Scientist: The target is a FadR/GntR family transcriptional regulator from Klebsiella, with this sequence: MPLPAQSQPEEEFSLKSLILARQAFEGLLAEMAVRNGSEDQRTELMDIMRDLTQLNTNDEKFLSEDKRFHLMIGEMSGNEVLRDMMDNLWNKRTSSCFVRLESHYAQVDFPVALQQDHHDIAMAIVDRDPVRARECMERHLQHVYDRLFSNS

The starting minibinder is: SAKEKLFKLIRKTIEFGAPILADMMKPDNKKYGLAFKIDVAEFLIHIHKRFYEKVKDLEGSEDLLKFIEEHIEIAENSLAELKKRYAEKKAAQ

Folding the sequences together gives this model.
């Protein structure tokens, strides 16, 4: 006997909530990456950062390299449960249309500040400064939020 | 010219985004929640205002500025409707 059909749950999280969750969580992961990352991982992070900073934000490769950068920091946290949570957060389906939308709009409004952010985060981790790594990541995600939503 | 390329790029970008918002406004679109749709509408308002500011003082921008203003108004109307739907949904819970 079939139960009454129930509509699929609507997406519970807004884009704003997702960015703010990323800010708190990725700030913690950046701090942990300082403590738990290996020398090989720091070298790989710097390579990813250098590749990322050479891309314009409208480059199709920018979004995938941005993901690689952040997921590498999650890997460097040294905790497989937190890495999996990071993977899920980044894979959380907010919308492929928003990614495409943001990518198209970036062609007009190039976010130079975001590239400096990636550099600052990577340097803080390589310099083994856990407080600066957390703060640089949190500031980066604040820049992401403000670029998308802050306009008086 | 660089100016003409910028005007064309802005118009093309808005023309890419407009049908996405229109699809989200359809009553039967259940793919995304109302909070997500509200954020998309707010993003479009925000970024279109930045486009307006980018070109408002450039010579020959008058037709493009009217186009941008039209799409800001569409997104603002969509946002108001989405917020109404969101409030109604919350009241029914």
């Amino acid at each position: 006997m079939p139960l009454p059909a129930q509509s699929q749950p609507e997406e519970e999280f807004s884009l704003k909530s997702l960015i703010l969750a990323r800010q708190a969580f990725e700030g913690l992961l950046a701090e942990m990456a300082v403590r738990n990352g290996s020398e090989d991982q720091r070298t790989e992070l710097m390579d990813i950062m250098r590749d990322l900073t050479q891309l314009n934000t409208n480059d199709e490769k920018f979004l995938s390299e941005d993901k690689r950068f952040h997921l590498m920091i999650g890997e460097m946290s040294g905790n497989e449960v937190l890495r999996d949570m990071m993977d899920n957060l980044w894979n959380k389906r907010t919308s492929s249309c928003f990614v495409r939308l943001e990518s198209h709009y970036a062609q007009v409004d190039f976010p130079v500040a975001l590239q400096q952010d990636h550099h600052d985060i990577a340097m803080a981790i390589v310099d083994r400064d856990p407080v600066r790594a957390r703060e640089c990541m949190e500031r980066h995600l604040q820049h992401v939020y403000d670029r998308l939503f802050s306009n008086s | 010219s660089a100016k003409e390329k910028l005007f064309k790029l802005i118009r093309k970008t808005i023309e890419f985004g407009a049908p996405i918002l229109a699809d989200m406004m359809k009553p039967d679109n259940k793919k995304y929640g109302l909070a997500f749709k509200i954020d998309v509408a707010e993003f479009l308002i925000h970024i279109h205002k930045r486009f307006y500011e980018k070109v408002k003082d450039l010579e020959g921008s008058e037709d493009l500025l009217k186009f941008i203003e039209e799409h800001i108004e569409i997104a603002e109307n969509s946002l108001a409707e989405l917020k109404k739907r969101y409030a109604e949904k919350k009241a029914a819970q």

Every structure here is predicted, and every statement about binding is inferred from those models, with nothing measured.

The first design makes the binder changes L9Y and H48K. L9, in helix 1, rests against target Q107 and V108, while H48, in helix 2, lies against target Y105 and hydrogen-bonds to it. What happens?

Colleague: It underperforms in silico, so the starting design remains our template. Y9 only grazes the old partners, and K48 has no lasting contact. Target Y105 gains a hydrogen bond from binder R50 but loses binder T13 and L44, and binder F36 leaves target F98. Looser packing around Y105 may be the cost, though either change could be responsible.

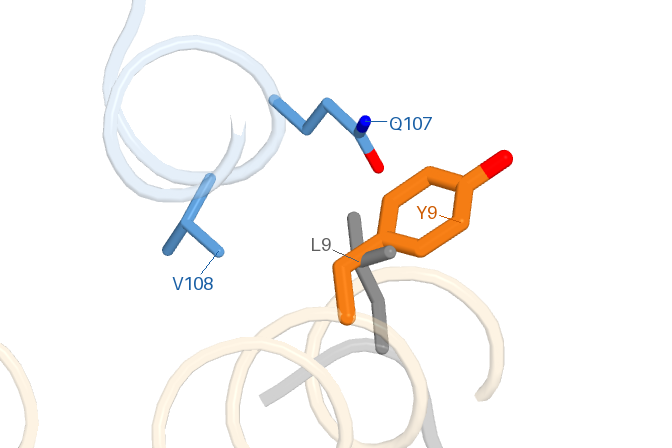
L9Y beside target Q107 and V108, with the old side chain gray, the new one orange and target residues blue. Here and below, any dashes link polar atoms that lie close in one sampled model; some don't hold up in repeat predictions, and the text doesn't count them.

Scientist: What about G33A? That loop glycine just brushes target E10 and E11.

Colleague: Predicted binding is about the same, and the template stays. The added methyl meets target E12, but a small nonpolar contact with a charged loop probably offers little.

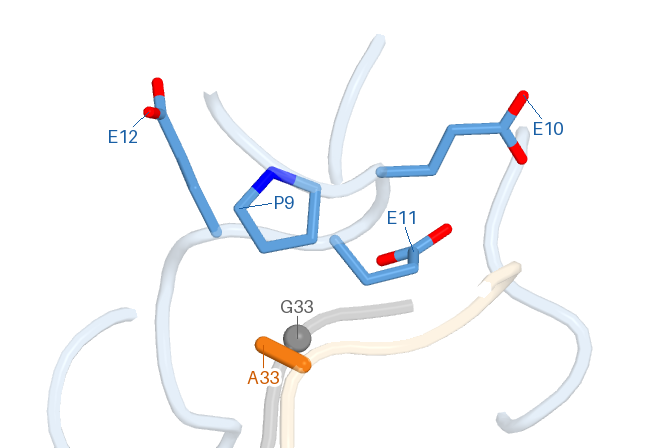
G33A with target P9, E10, E11 and E12.

Scientist: And K89Y, in helix 3, where the lysine has no consistent partner on the target?

Colleague: It comes out level with the template in silico and is not kept. The tyrosine finds no partner either.

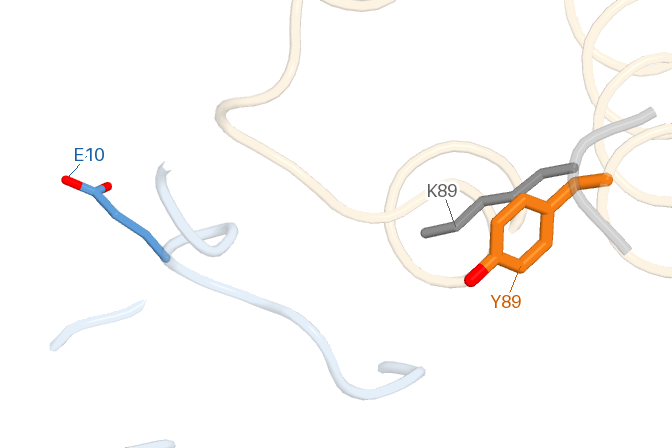
K89Y with target E10.

Scientist: V40I lengthens a helix 2 side chain that only just reaches target F98 and L101. How does it fare?

Colleague: There is no appreciable difference in predicted binding, so valine stays. I40 does settle against both hydrophobic residues, and binder K31 meets target E10. The contacts don't explain why this brings no gain.

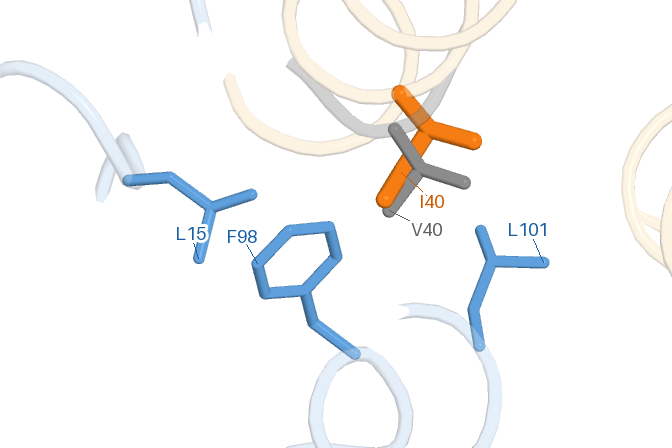
V40I with target L15, F98 and L101.

Scientist: What does K89N do to that unengaged helix 3 position?

Colleague: The design roughly matches the template in silico, and lysine is retained. N89 also stays clear of the target. Binder T13 loses touch with target H104, at no apparent cost.

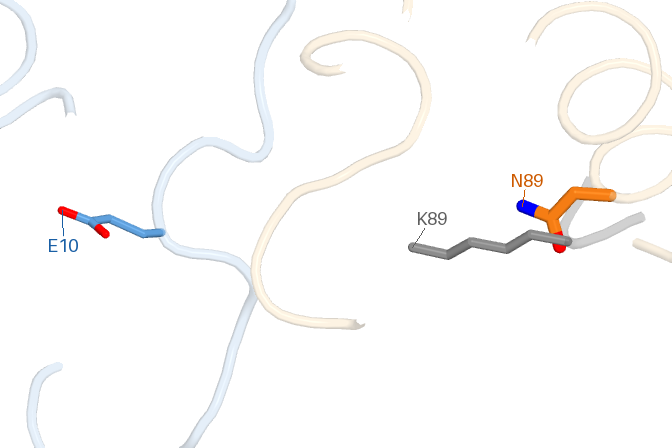
K89N with target E10.

Scientist: Next come I20V and H46F together. I20, in helix 1, touches target L101. H46, in helix 2, lies against target L148 and S150 and hydrogen-bonds to the backbone of R147 and S150.

Colleague: This design is predicted to bind more tightly and becomes the template. V20 still reaches target L101. F46 gives up the hydrogen bonds and lies along target R147, L148, F149 and S150, while binder T13 parts from target H104. A nonpolar ring plausibly suits the leucine and phenylalanine there, but its effect can't be separated from that of I20V.

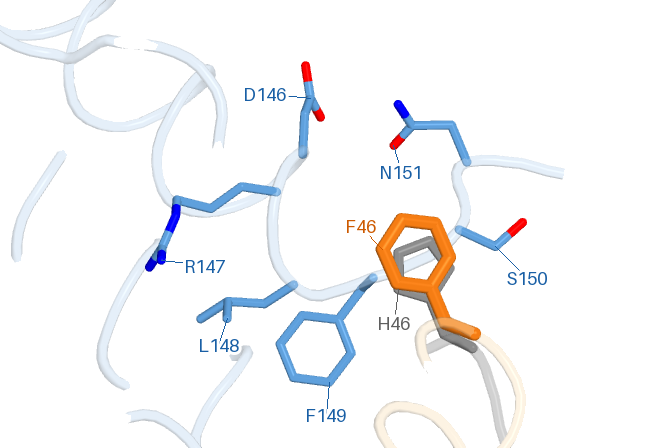
H46F with the target stretch from D146 to N151.

Scientist: How about G17N? The glycine sits in helix 1, in faint contact with target L101 and Y105.

Colleague: Weaker binding is predicted, so glycine stays. N17 touches target L101 and hydrogen-bonds to H104. L101 also gains binder L21 but loses binder F16. A polar amide may be crowding a hydrophobic patch, at a price the new hydrogen bond doesn't cover.

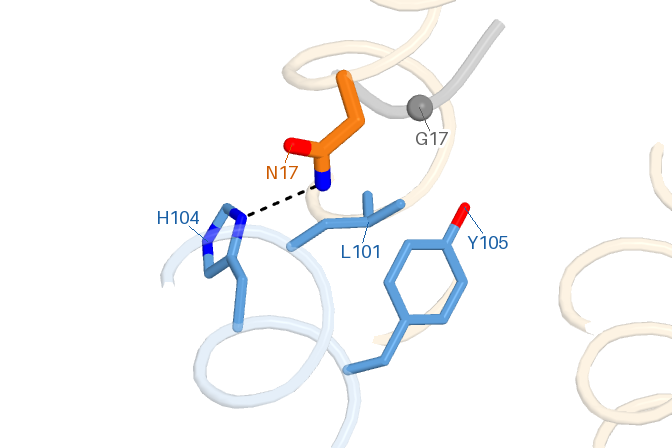
G17N with target L101, H104 and Y105.

Scientist: Now D39I, in helix 2. The aspartate hydrogen-bonds to target S14 and the backbone of L15 and K16, nestling against all three and F149.

Colleague: It underperforms by a wide margin in silico and is dropped. The binder can't be placed reliably, so there are no new contacts to read. The carboxylate probably caps the start of the target helix, where backbone NH groups need acceptors. Isoleucine's side chain can't do that.

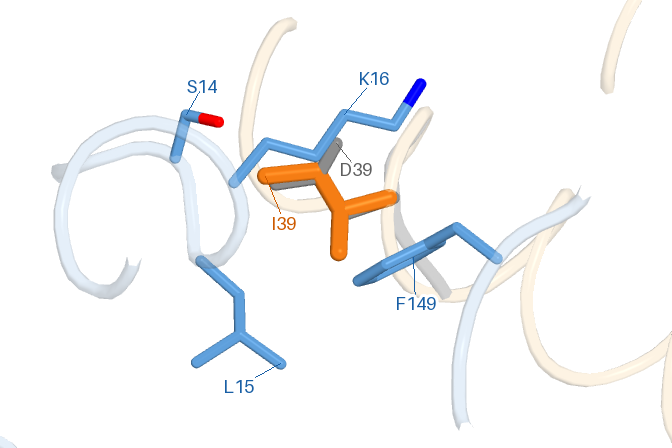
D39I, overlaid on the template's pose, with target S14, L15, K16 and F149.

Scientist: What of F16L with F36R? F16, in helix 1, covers target R100, L101 and H104, and F36, in helix 2, contacts target E11, C97 and F98.

Colleague: The pair is predicted to bind far more weakly, leaving the template as it is. No trustworthy arrangement of the complex emerges. Leucine offers less surface, and arginine brings a charge beside nonpolar target C97 and F98, so either or both could be at fault.

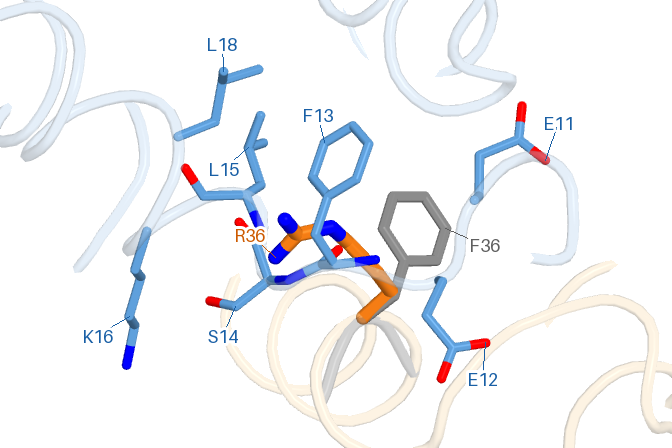
F36R, overlaid on the template's pose, with target E11 through K16 and L18.

Scientist: Another design combines I10Y and D39S. I10, in helix 1, leans on target V108, and D39 holds those hydrogen bonds to target S14, L15 and K16.

Colleague: It underperforms the template in silico, and neither change is kept. The binder docks differently, with Y10 against target V81 and S39 against target S17 and L20. Short, neutral serine may fail to anchor the helix start, which would fit D39I, although the bulkier tyrosine could also drive the move.

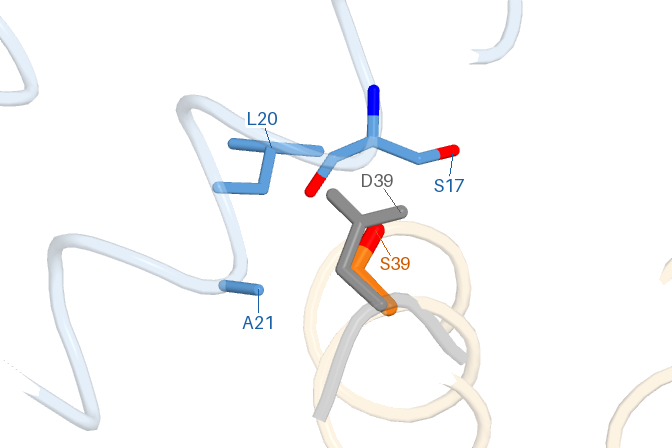
D39S with target S17, L20 and A21, the template binder overlaid on the variant's pose.

Scientist: Take F16Y, F43H and F51Y. F16 contacts target R100, L101 and H104. In helix 2, F43 sits among target F98, Y105 and L148, and F51 meets target Y105 and V108.

Colleague: This one is predicted to bind more weakly, so the phenylalanines remain. Y16 keeps only target H104. H43 leaves target Y105 and hydrogen-bonds to the backbone of L148, while Y51 adds a bond to the backbone of target Y105. Binder T13 gains bonds to target H104 and Q107, but binder F36 loses target C97 and binder H48 loses its bond to Y105. The new polar contacts seem not to repay what is lost, though no single change can be blamed.

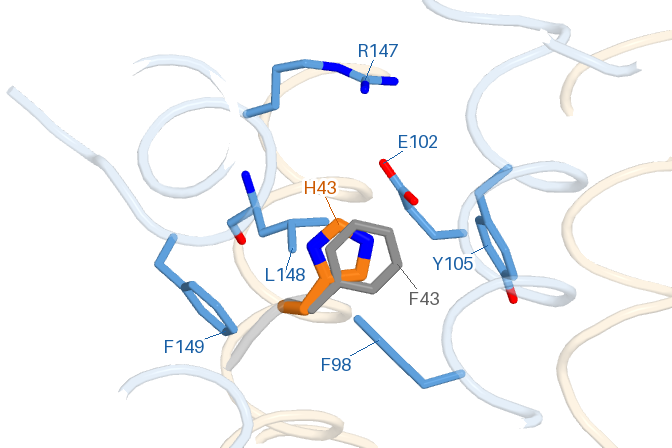
F43H with target F98, E102, Y105, R147, L148 and F149.

Scientist: And P19D, Y32E and E42D? P19, in helix 1, is off the interface, loop residue Y32 touches target E11 and C97, and E42, in helix 2, forms a salt bridge with target K16.

Colleague: Together they outperform the template in silico, and all are carried forward. D19 makes no contact, D42 keeps the salt bridge, and E32 still touches target C97, though near the like charge of target E11. These contacts don't account for the gain. Removing a proline may steady helix 1, but that change isn't tested alone.

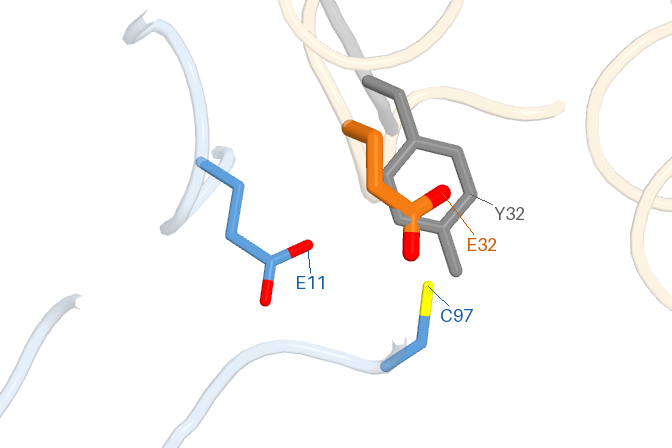
Y32E with target E11 and C97.

Scientist: Then E32S replaces that loop glutamate beside target C97 and E11. What follows?

Colleague: Predicted binding is essentially unchanged, and the template keeps E32. Serine merely skims target E10 and E11. Perhaps lost repulsion offsets lost contact, or the position simply matters little.

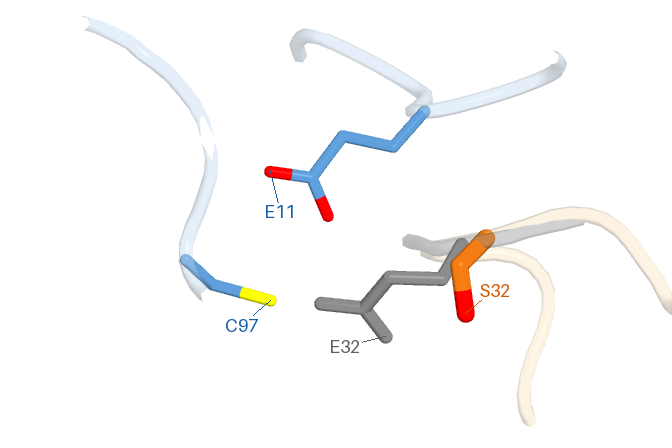
E32S with target E11 and C97.

Scientist: Consider F16M, F43Y and R50Q. F16 still lies on target R100, L101 and H104, and F43 on target F98, L101, Y105 and L148. R50, in helix 2, forms a salt bridge with target D109.

Colleague: The design underperforms heavily in silico and is set aside. M16 trades target R100 for Y105, Y43 loses target L101, and Q50 touches target F110 with no salt bridge. Target C97 contacts binder V20 in place of F36. The lost charge pair and a hydroxyl in a hydrophobic site are plausible causes. Every design replacing F16 also fares worse, though always with other changes present.

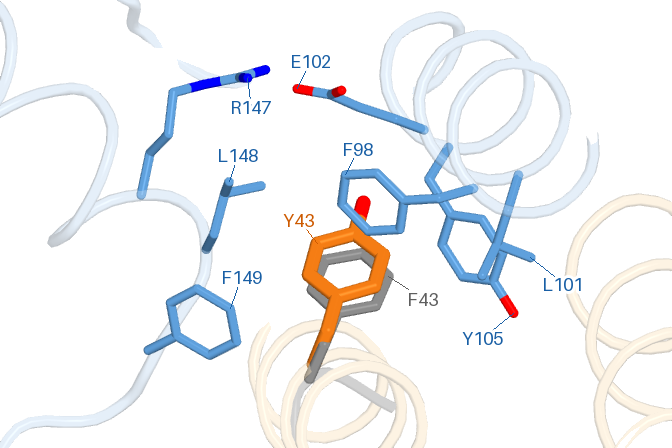
F43Y with target F98, L101, E102, Y105, R147, L148 and F149.

Scientist: What about I47Q on its own? This helix 2 isoleucine rests against target Y105.

Colleague: It is predicted to bind more tightly, making it the new template. Q47 keeps the Y105 contact and adds a hydrogen bond to the backbone of target R147. Its methylenes probably preserve the packing while its amide reaches a polar partner.

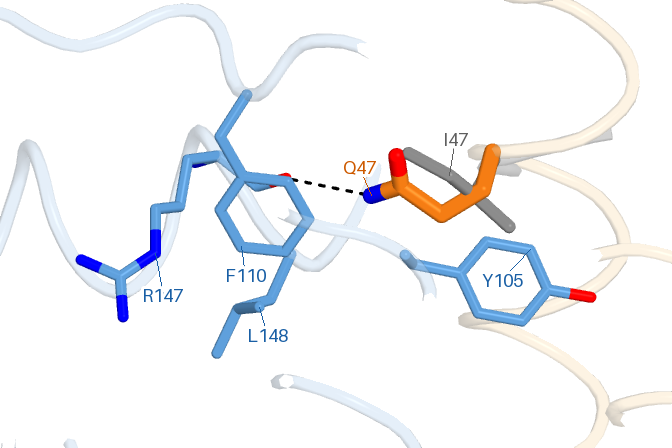
I47Q with target Y105, F110, R147 and L148.

Scientist: How do T13L, F36E and H48Y do? T13, in helix 1, touches target Y105 and V108. F36 lies among target L15, S96, C97 and F98, and H48 contacts and hydrogen-bonds to target Y105.

Colleague: They underperform in silico, so the template stands. L13 meets target H104 and Y105, bonding to the latter through its own backbone. E36 keeps target L15 and hydrogen-bonds to S96 and, backbone to backbone, F13, but leaves C97 and F98. Y48 touches target Y105 without the hydrogen bond, and binder I10 loses target V108. Uncovering hydrophobic surface may hurt, as may losing the histidine's bond, but the changes can't be disentangled.

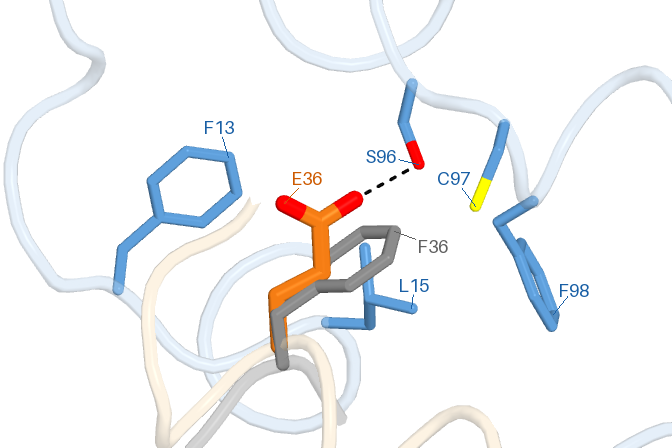
F36E with target F13, L15, S96, C97 and F98.

Scientist: Which design is best overall?

Colleague: The one carrying P19D, I20V, Y32E, E42D, H46F and I47Q. It far outperforms the start in silico, with a confidently predicted interface. Its sequence is: SAKEKLFKLIRKTIEFGADVLADMMKPDNKKEGLAFKIDVADFLIFQHKRFYEKVKDLEGSEDLLKFIEEHIEIAENSLAELKKRYAEKKAAQ

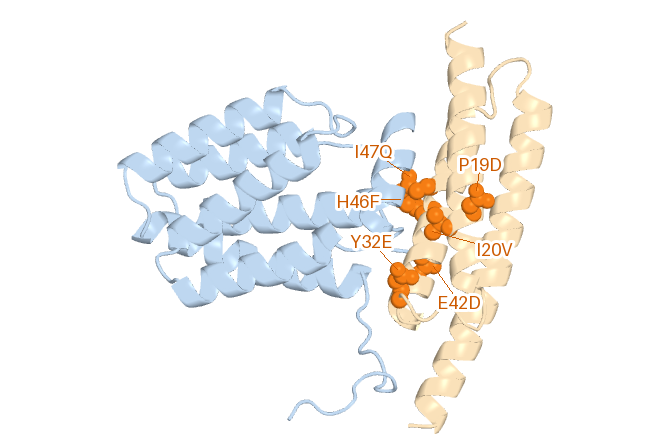
The whole final complex, with the target pale blue, the binder pale orange and side chains that differ from the start as orange spheres.

Scientist: So what does this target want from a binder?

Colleague: The predictions favor a hydrophobic face on helices 1 and 2. Binder F16, F36, F43 and F51, helped by aliphatic residues at 9, 10, 20 and 44, cover target F98, L101, Y105 and V108, and binder F46 extends that face over target L148 and F149.

They also favor well-placed polar groups: aspartate at 39 for target S14 and the neighbouring backbone, an acid at 42 for target K16, glutamine at 47 for the backbone of target R147, histidine at 48 for target Y105, and arginine at 50 for target D109. Single changes support D39 and Q47, while the others rest on contacts and combined changes.

The changes tried alone at binder 32, 33, 40 and 89 make little predicted difference, although K89 pairs with target E12 in the final model. The predictions argue against replacing D39, putting asparagine at 17, or combining changes that make the binder's phenylalanine positions polar or charged, even when new hydrogen bonds appear.